# A minibinder against a Chryseobacterium T9SS type A sorting domain-containing protein

The target was a T9SS type A sorting domain-containing protein from Chryseobacterium.

Target sequence: MATGENRISNKSFVKNTSVENEIYFGVQSEVKIFSISGQLIKTASVRENGSLNVAELQKGIYFVTGIVNGKNVSEKVIKR

Starting binder: SSKKSSKESAKVVAKMLGIVDSIVDEFESFVNKGPSDDDVERAADRSADRFLDKINRIAEENPGISSKDYIRVIVIFMRKISKVLQ

Predicted starting complex, target first:
Amino acid sequence: MATGENRISNKSFVKNTSVENEIYFGVQSEVKIFSISGQLIKTASVRENGSLNVAELQKGIYFVTGIVNGKNVSEKVIKR
Amino acid sequence: SSKKSSKESAKVVAKMLGIVDSIVDEFESFVNKGPSDDDVERAADRSADRFLDKINRIAEENPGISSKDYIRVIVIFMRKISKVLQ
């Protein structure tokens, strides 16, 4: 009973926070990707369970922003 | 409407910016102790996670904050973290 299944965090927005070629999304959203310096790198419209190609991005930390259920959300991704 | 709404949004942004400064100060203090590169990287990662957790909760509690203001807070955080890493 105490070992109940944990819920998978942030599954509703960004599915994979360690990224090689594509960021996978759990919901439809208009997303923005920012570099560690805060520069806007990319904007895109993604579908529920869709993806965004980021193979051309340099390795590093990026922030992905979007709207889920009418609320602003962000997720950190590490580009490998 | 806009004066009261703008005042409330400014208060929410100020709260978020206070969180930025608190987390960045803690990260900077850690970096100044001269940890290994791996430890710096892990600390930056934890700082970003704590930041996002806190501001996402505030954004949920304050759905009236504009996306523009929300994004500006994130950008400020990233710029400050990057400056510490330079």

All structures and binding effects here were predicted from computer-generated models of the interface, and none was measured.

## Helices 2 and 3 against the target's strands

Applied to the starting binder, asparagine 56 to glutamine together with isoleucine 71 to asparagine was predicted to benefit binding. In helix 2, Asn56 had hydrogen-bonded to the backbone of target Ser74, whereas Gln56 lay against target Val73. In helix 3, Asn71 kept the isoleucine's contact with target Phe34 and added packing and a hydrogen bond with target Thr65. That polar pairing may have outweighed the backbone bonds to target Ser74 lost by both position 56 and binder Tyr70, though neither substitution was tested alone. This became the best design so far.

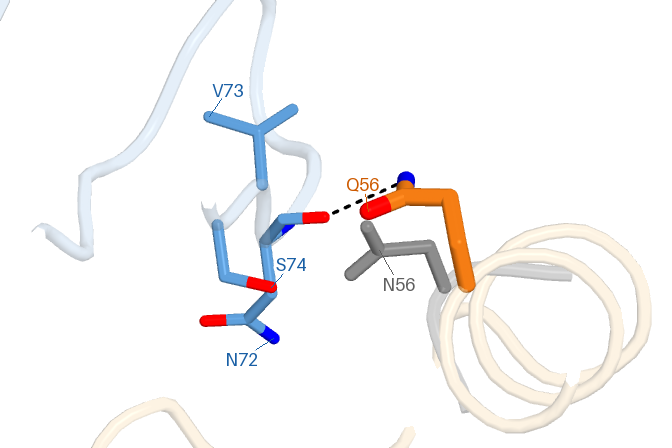
Asparagine 56 to glutamine near target Asn72, Val73 and Ser74, with the old side chain gray, the new one orange and target residues blue. These views use one predicted model apiece and draw its polar contacts as dashes; some don't hold up in repeat predictions, and the text doesn't count them.

Computationally, the binder carrying aspartate 45 to glutamine, methionine 78 to tyrosine and arginine 79 to asparagine bound far less favorably than the best design so far. It had no reliable docked arrangement. Binder Asp45 had formed a salt bridge with target Lys76, and Met78 had nestled against target Phe34, Ser35, Ile36 and Phe63, while Arg79 only grazed the target. A rigid ring may not have fitted the methionine's space, but the cause could not be isolated.

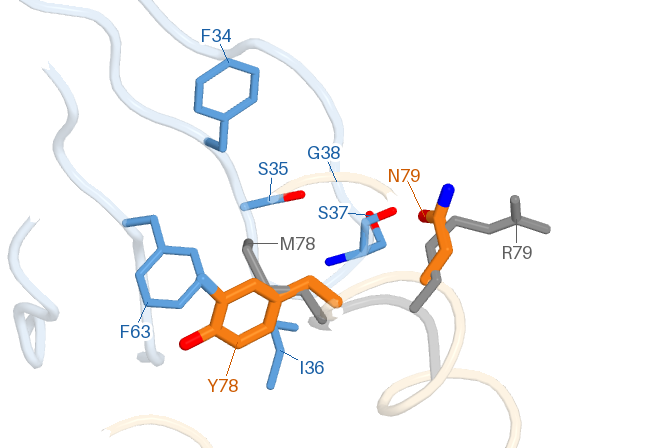
Methionine 78 to tyrosine and arginine 79 to asparagine, with target Phe34 to Gly38 and Phe63.

Modeled next were glutamine 56 to phenylalanine and arginine 79 to leucine, which appeared to impair binding. Phe56 touched target Lys71 as well as Val73, and Leu79 rested on target Ser37. Binder Glu60 gained a salt bridge to target Lys71, but binder Asp49 lost its own to target Lys76 and sat near the like-charged target Glu75. Binder Ile65 also lost a backbone hydrogen bond to target Asn72. The added hydrophobic contact seemingly did not pay for these disturbances.

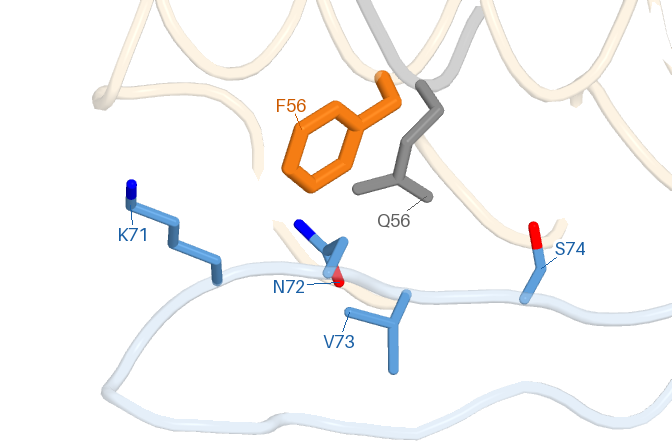
Glutamine 56 to phenylalanine beside target Lys71, Asn72, Val73 and Ser74.

Aspartate 45 to asparagine with tyrosine 70 to leucine was predicted to be highly detrimental, and the complex could not be modeled with confidence. Binder Tyr70 had lain along target Asn72, Val73 and Ser74, hydrogen-bonding to the serine. Leucine lacks both the flat face and the hydroxyl, while asparagine removed the charge that paired with target Lys76. Either loss could have mattered.

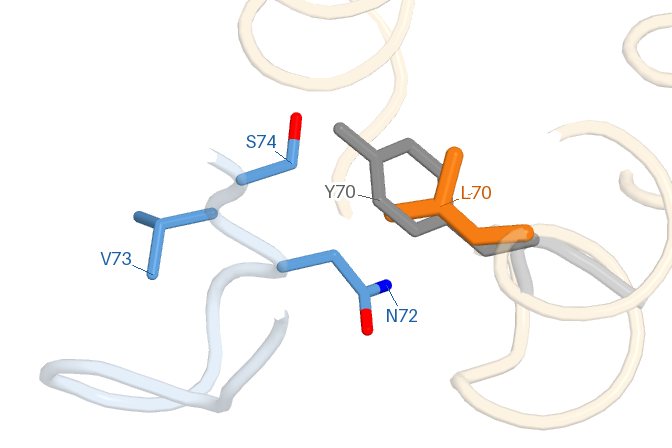
Tyrosine 70 to leucine over target Asn72, Val73 and Ser74.

## Target Lys76 and the flanks of the interface

In the calculations, the binder carrying serine 2 to proline and aspartate 45 to serine bound more favorably than the best design so far, and replaced it. Position 2, in helix 1, made no lasting target contact before or after. Ser45 exchanged the salt bridge to target Lys76 for a hydrogen bond. A negative charge at 45 was therefore dispensable, perhaps because binder Asp49 lay close to the same lysine, although an indirect contribution from the proline could not be excluded.

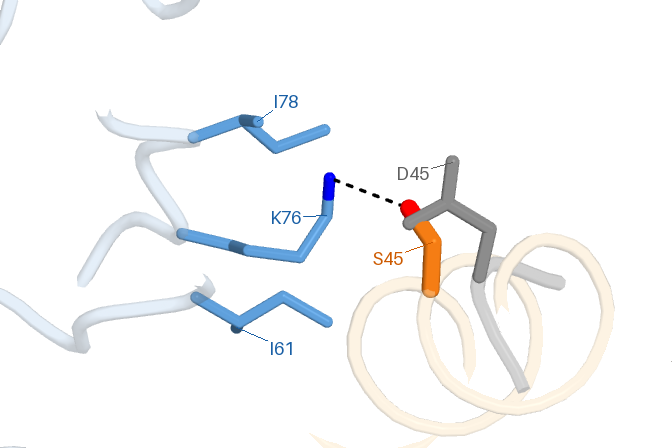
Aspartate 45 to serine near target Ile61, Lys76 and Ile78.

Arginine 79 to lysine, when modeled, appeared to leave binding unaffected and was not kept. Both side chains merely brushed target Ile36, Ser37 and Gly38, as expected of a peripheral position that kept its charge. Binder Gln56 and Tyr70 lost contact with target Val73 at no evident cost.

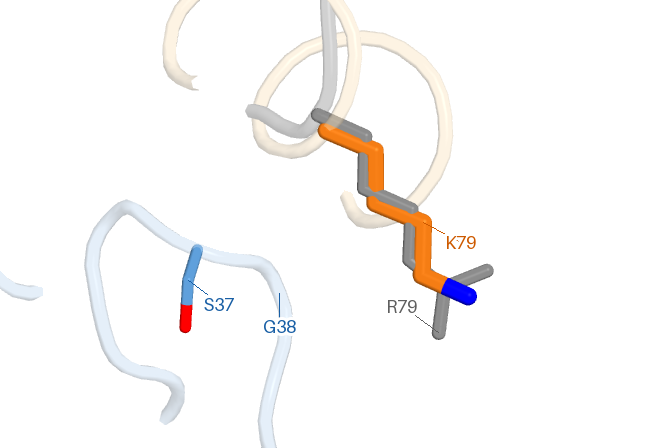
Arginine 79 to lysine beside target Ser37 and Gly38.

Applied together, alanine 44 to tyrosine and tyrosine 70 to histidine were predicted to be neutral, so the best design so far stood. Binder Ala44 had made no steady contact, but Tyr44 reached the hydrophobic Ile36 and Ile61 of the target. The smaller His70 ring touched only target Asn72, and binder Gln56 lost a hydrogen bond to that residue's backbone. A gain at 44 may have offset a loss at 70, or histidine may have been an adequate ring.

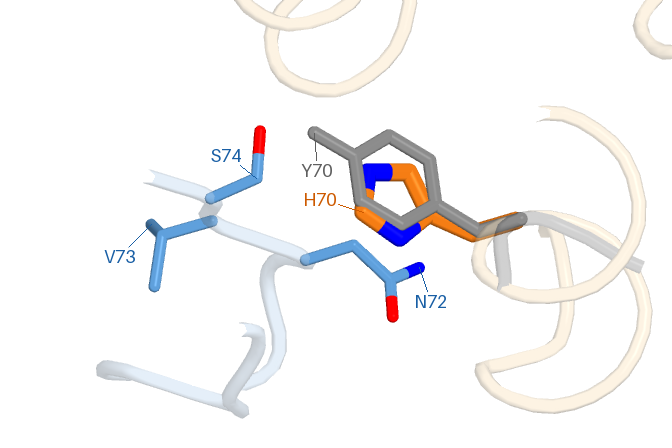
Tyrosine 70 to histidine against target Asn72, Val73 and Ser74.

## Around target Phe63

Computationally, the binder with alanine 48 to glycine and tyrosine 70 to glutamine bound much less favorably than the best design so far, with no dependable placement on the target. Glycine removed the methyl group that had touched target Phe63, and it tends to destabilize helices. Glutamine could offer hydrogen bonds but no ring to cover the target strand. Both were plausible causes.

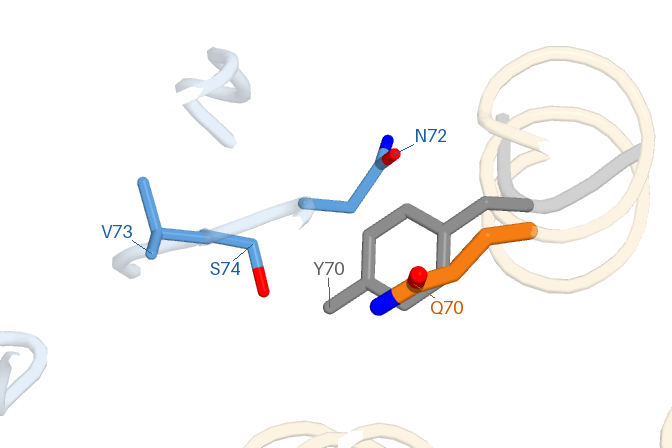
Tyrosine 70 to glutamine alongside target Asn72, Val73 and Ser74.

The next model contained leucine 52 to methionine and phenylalanine 77 to tyrosine, and these appeared to impair binding severely. Binder Leu52 had spanned target Phe63, Glu75 and Lys76, whereas Met52 touched Phe63 and Ser74. Tyr77 stayed on target Phe63, and binder Ala48 gained contact with target Lys76. Such modest shifts did not explain so large a drop, though a more flexible chain at 52 or a poorly accommodated hydroxyl at 77 might have contributed.

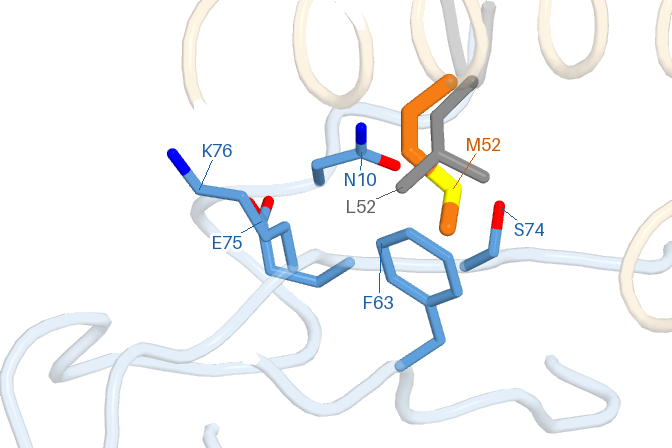
Leucine 52 to methionine among target Asn10, Phe63, Ser74, Glu75 and Lys76.

Asparagine 71 to histidine, methionine 78 to phenylalanine and arginine 79 to glutamine were together predicted to be very detrimental, and no trustworthy complex emerged. Binder Asn71 had been hydrogen-bonded to target Thr65, and Met78 had fitted among target Phe34, Ile36, Gly38 and Phe63. This was the second design with a ring at 78 to fare so poorly, which suggested limited room, although both carried other substitutions.

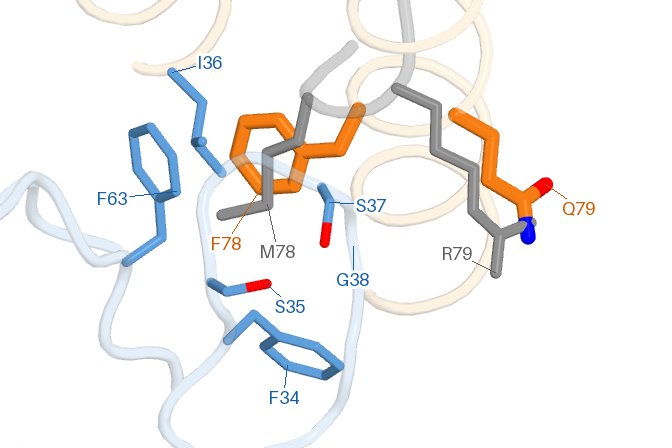
Methionine 78 to phenylalanine and arginine 79 to glutamine, with target Phe34 to Gly38 and Phe63.

By calculation, the binder carrying serine 45 to glutamate and valine 75 to tyrosine bound far less favorably than the best design so far. Despite its charge, Glu45 did not pair with target Lys76; it lost the serine's hydrogen bond and lay against target Ile61. Val75 had packed against target Phe34 and Gly38, but Tyr75 scarcely reached the glycine. Binder Asn71 also lost its packing on target Phe34 and Thr65, as though the bulky ring had pushed helix 3 away.

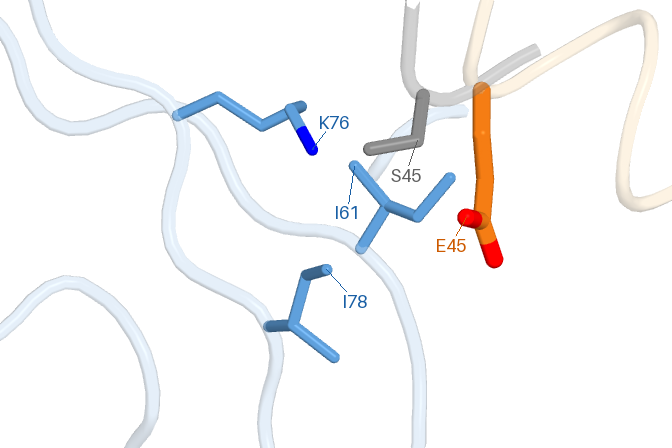
Serine 45 to glutamate near target Ile61, Lys76 and Ile78.

Modeling leucine 52 to arginine, isoleucine 74 to glycine and serine 82 to leucine suggested greatly impaired binding, with the binder's position left uncertain. Binder Leu52 and Ile74 had both covered target Phe63, and Ser82 had hydrogen-bonded to the backbone of target Ile36. The design removed that hydroxyl, stripped away hydrophobic cover and put a positive charge near target Lys76, any of which could have hurt.

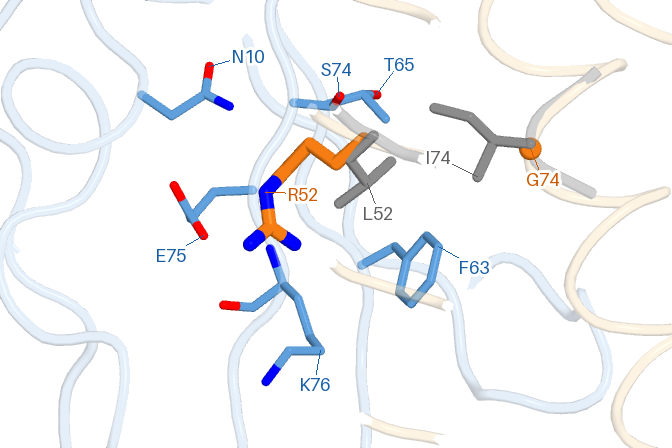
Leucine 52 to arginine and isoleucine 74 to glycine, overlaid on the earlier design's pose, with target Asn10, Phe63, Thr65 and Ser74 to Lys76.

## The target's Ile36 loop and Asn72–Ser74 strand

Applied alone, methionine 78 to leucine was predicted to be strongly beneficial, giving a new best design so far. Leu78 kept the contacts with target Ile36, Gly38 and Phe63 but no longer reached Phe34. Binder Asn71 lost packing on target Thr65, and binder Val75 on target Gly38, so added contact did not explain the gain. More likely, a compact, less flexible hydrophobic side chain suited the space between the loop and the phenylalanine.

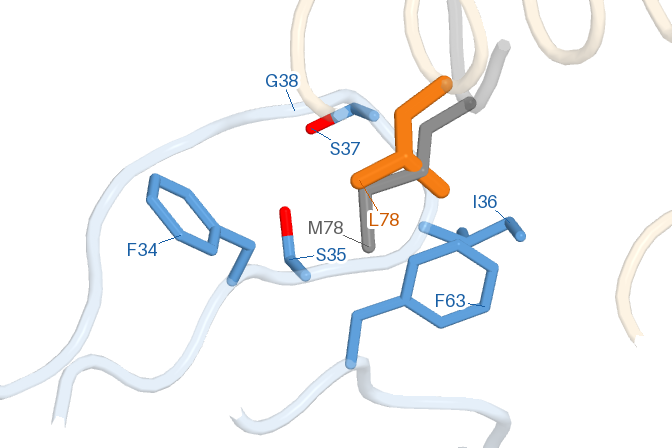
Methionine 78 to leucine beside target Phe34 to Gly38 and Phe63.

Computationally, the binder carrying tyrosine 70 to serine bound far less favorably than the best design so far. Ser70 touched only target Asn72, giving up the packing on Val73 and Ser74 and the hydrogen bond to Ser74, while binder Asp49 lost packing against target Lys76. This single substitution isolated the importance of position 70. Since the histidine design had held its ground with similarly reduced contacts, the ring itself seemed to matter.

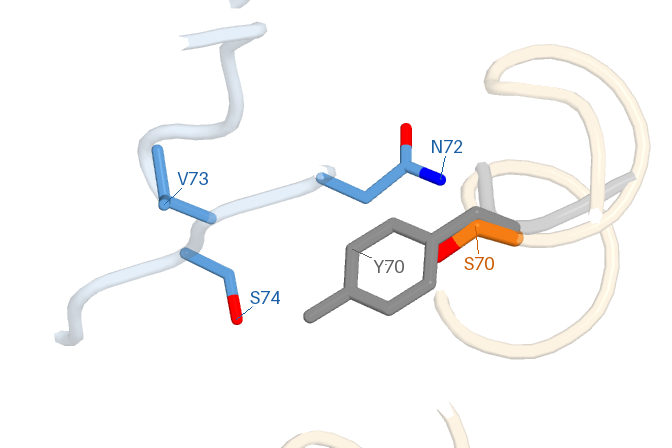
Tyrosine 70 to serine over target Asn72, Val73 and Ser74.

Leucine 78 to asparagine was modeled next and appeared to weaken binding. Asn78 still touched target Ile36, Gly38 and Phe63 and even added a hydrogen bond to the backbone of target Ser35. The two side chains are similar in shape, so the likely cost was shedding water from a polar amide in largely hydrophobic surroundings.

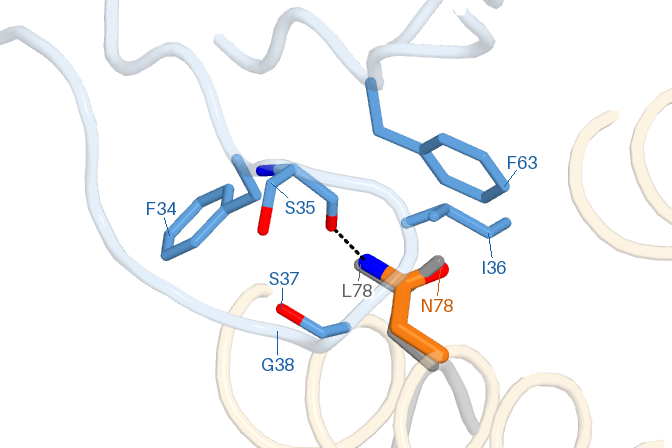
Leucine 78 to asparagine beside target Phe34 to Gly38 and Phe63.

Leucine 52 to tyrosine with isoleucine 74 to serine was predicted to be highly detrimental. Like methionine earlier, Tyr52 touched target Phe63 and Ser74 but left Glu75 and Lys76. Binder Ser74 made no steady contact, and binder Phe51 also came off target Phe63. Binder Ser45 lost a backbone hydrogen bond to target Lys76, and binder Tyr70 its packing on target Ser74. The hydrophobic cluster seemed to have loosened, through either substitution or both.

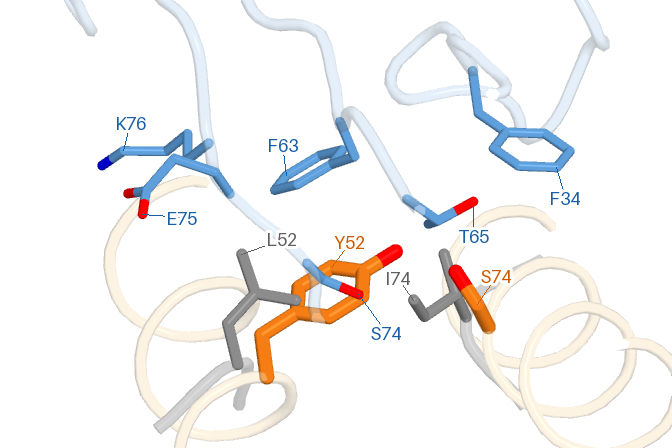
Leucine 52 to tyrosine and isoleucine 74 to serine, with target Phe34, Phe63, Thr65 and Ser74 to Lys76.

In the calculations, the binder carrying alanine 48 to glutamine, glutamine 56 to asparagine and tyrosine 70 to phenylalanine bound more favorably than the best design so far, and was kept. Gln48 stayed on target Phe63 and added packing and a hydrogen bond with target Lys76. Asn56, the original residue, regained its bond to the backbone of target Ser74 while touching Val73. Phe70 gave up the hydroxyl's bond but still covered the strand and also reached target Thr65. Elsewhere, binder Leu52, Ala59 and Glu60 gained contact with target Ser74, Asn72 and Lys71 respectively, while binder Ser45, Asp49 and Ser67 lost some contacts. No one substitution could be credited, but the tyrosine hydroxyl was evidently not essential.

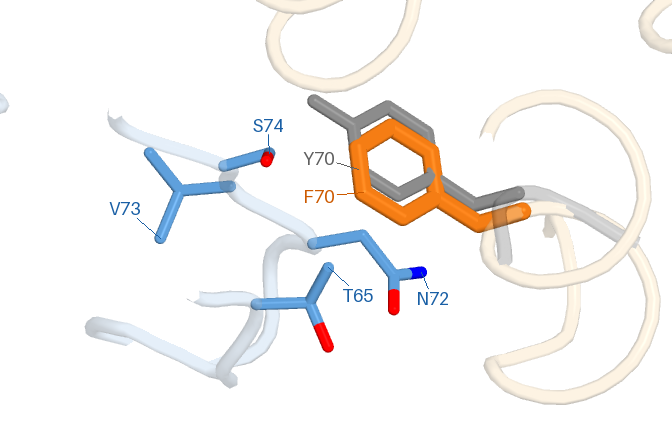
Tyrosine 70 to phenylalanine against target Thr65, Asn72, Val73 and Ser74.

## The whole interface

That last design was the best overall, with a confidently modeled interface and much better predicted binding than the start. It differed from the starting binder by Pro2, Ser45, Gln48, Phe70, Asn71 and Leu78.

Final binder: SPKKSSKESAKVVAKMLGIVDSIVDEFESFVNKGPSDDDVERAASRSQDRFLDKINRIAEENPGISSKDFNRVIVIFLRKISKVLQ

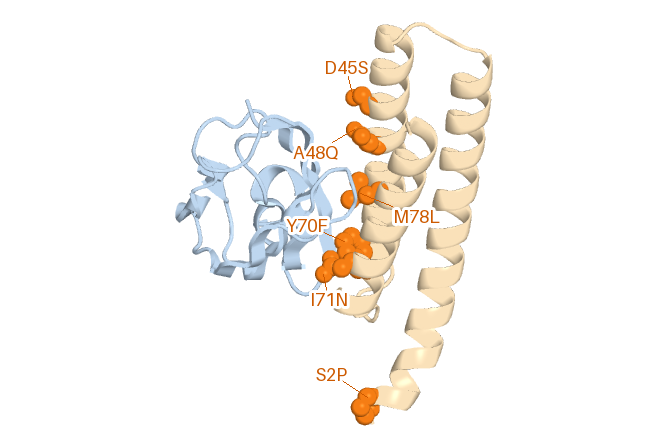
The final complex, with the target pale blue, the binder pale orange and the side chains that differ from the start as orange spheres.

The predictions favored hydrophobic cover of target Phe63 by binder Phe51, Leu52, Ile74, Phe77 and Leu78, with Val75 against target Phe34. The clearest preference was for leucine at 78, which beat both methionine and asparagine in single substitutions. Position 70 favored an aromatic ring along target Asn72 to Ser74, with or without a hydroxyl.

Around this core, the best models placed polar partners: binder Ser45, Gln48 and Asp49 at target Lys76, Asn56 at the backbone of target Ser74, Ser67 and the Ile65 backbone at target Asn72, and Asn71 at target Thr65. Peripheral position 79 accepted either arginine or lysine.

The predictions argued against a polar residue at 78 and a non-aromatic one at 70. Less certainly, since these came only in combinations, they also disfavored rings at 75 or 78, any tested replacement of Leu52, and shrinking the side chain at 74.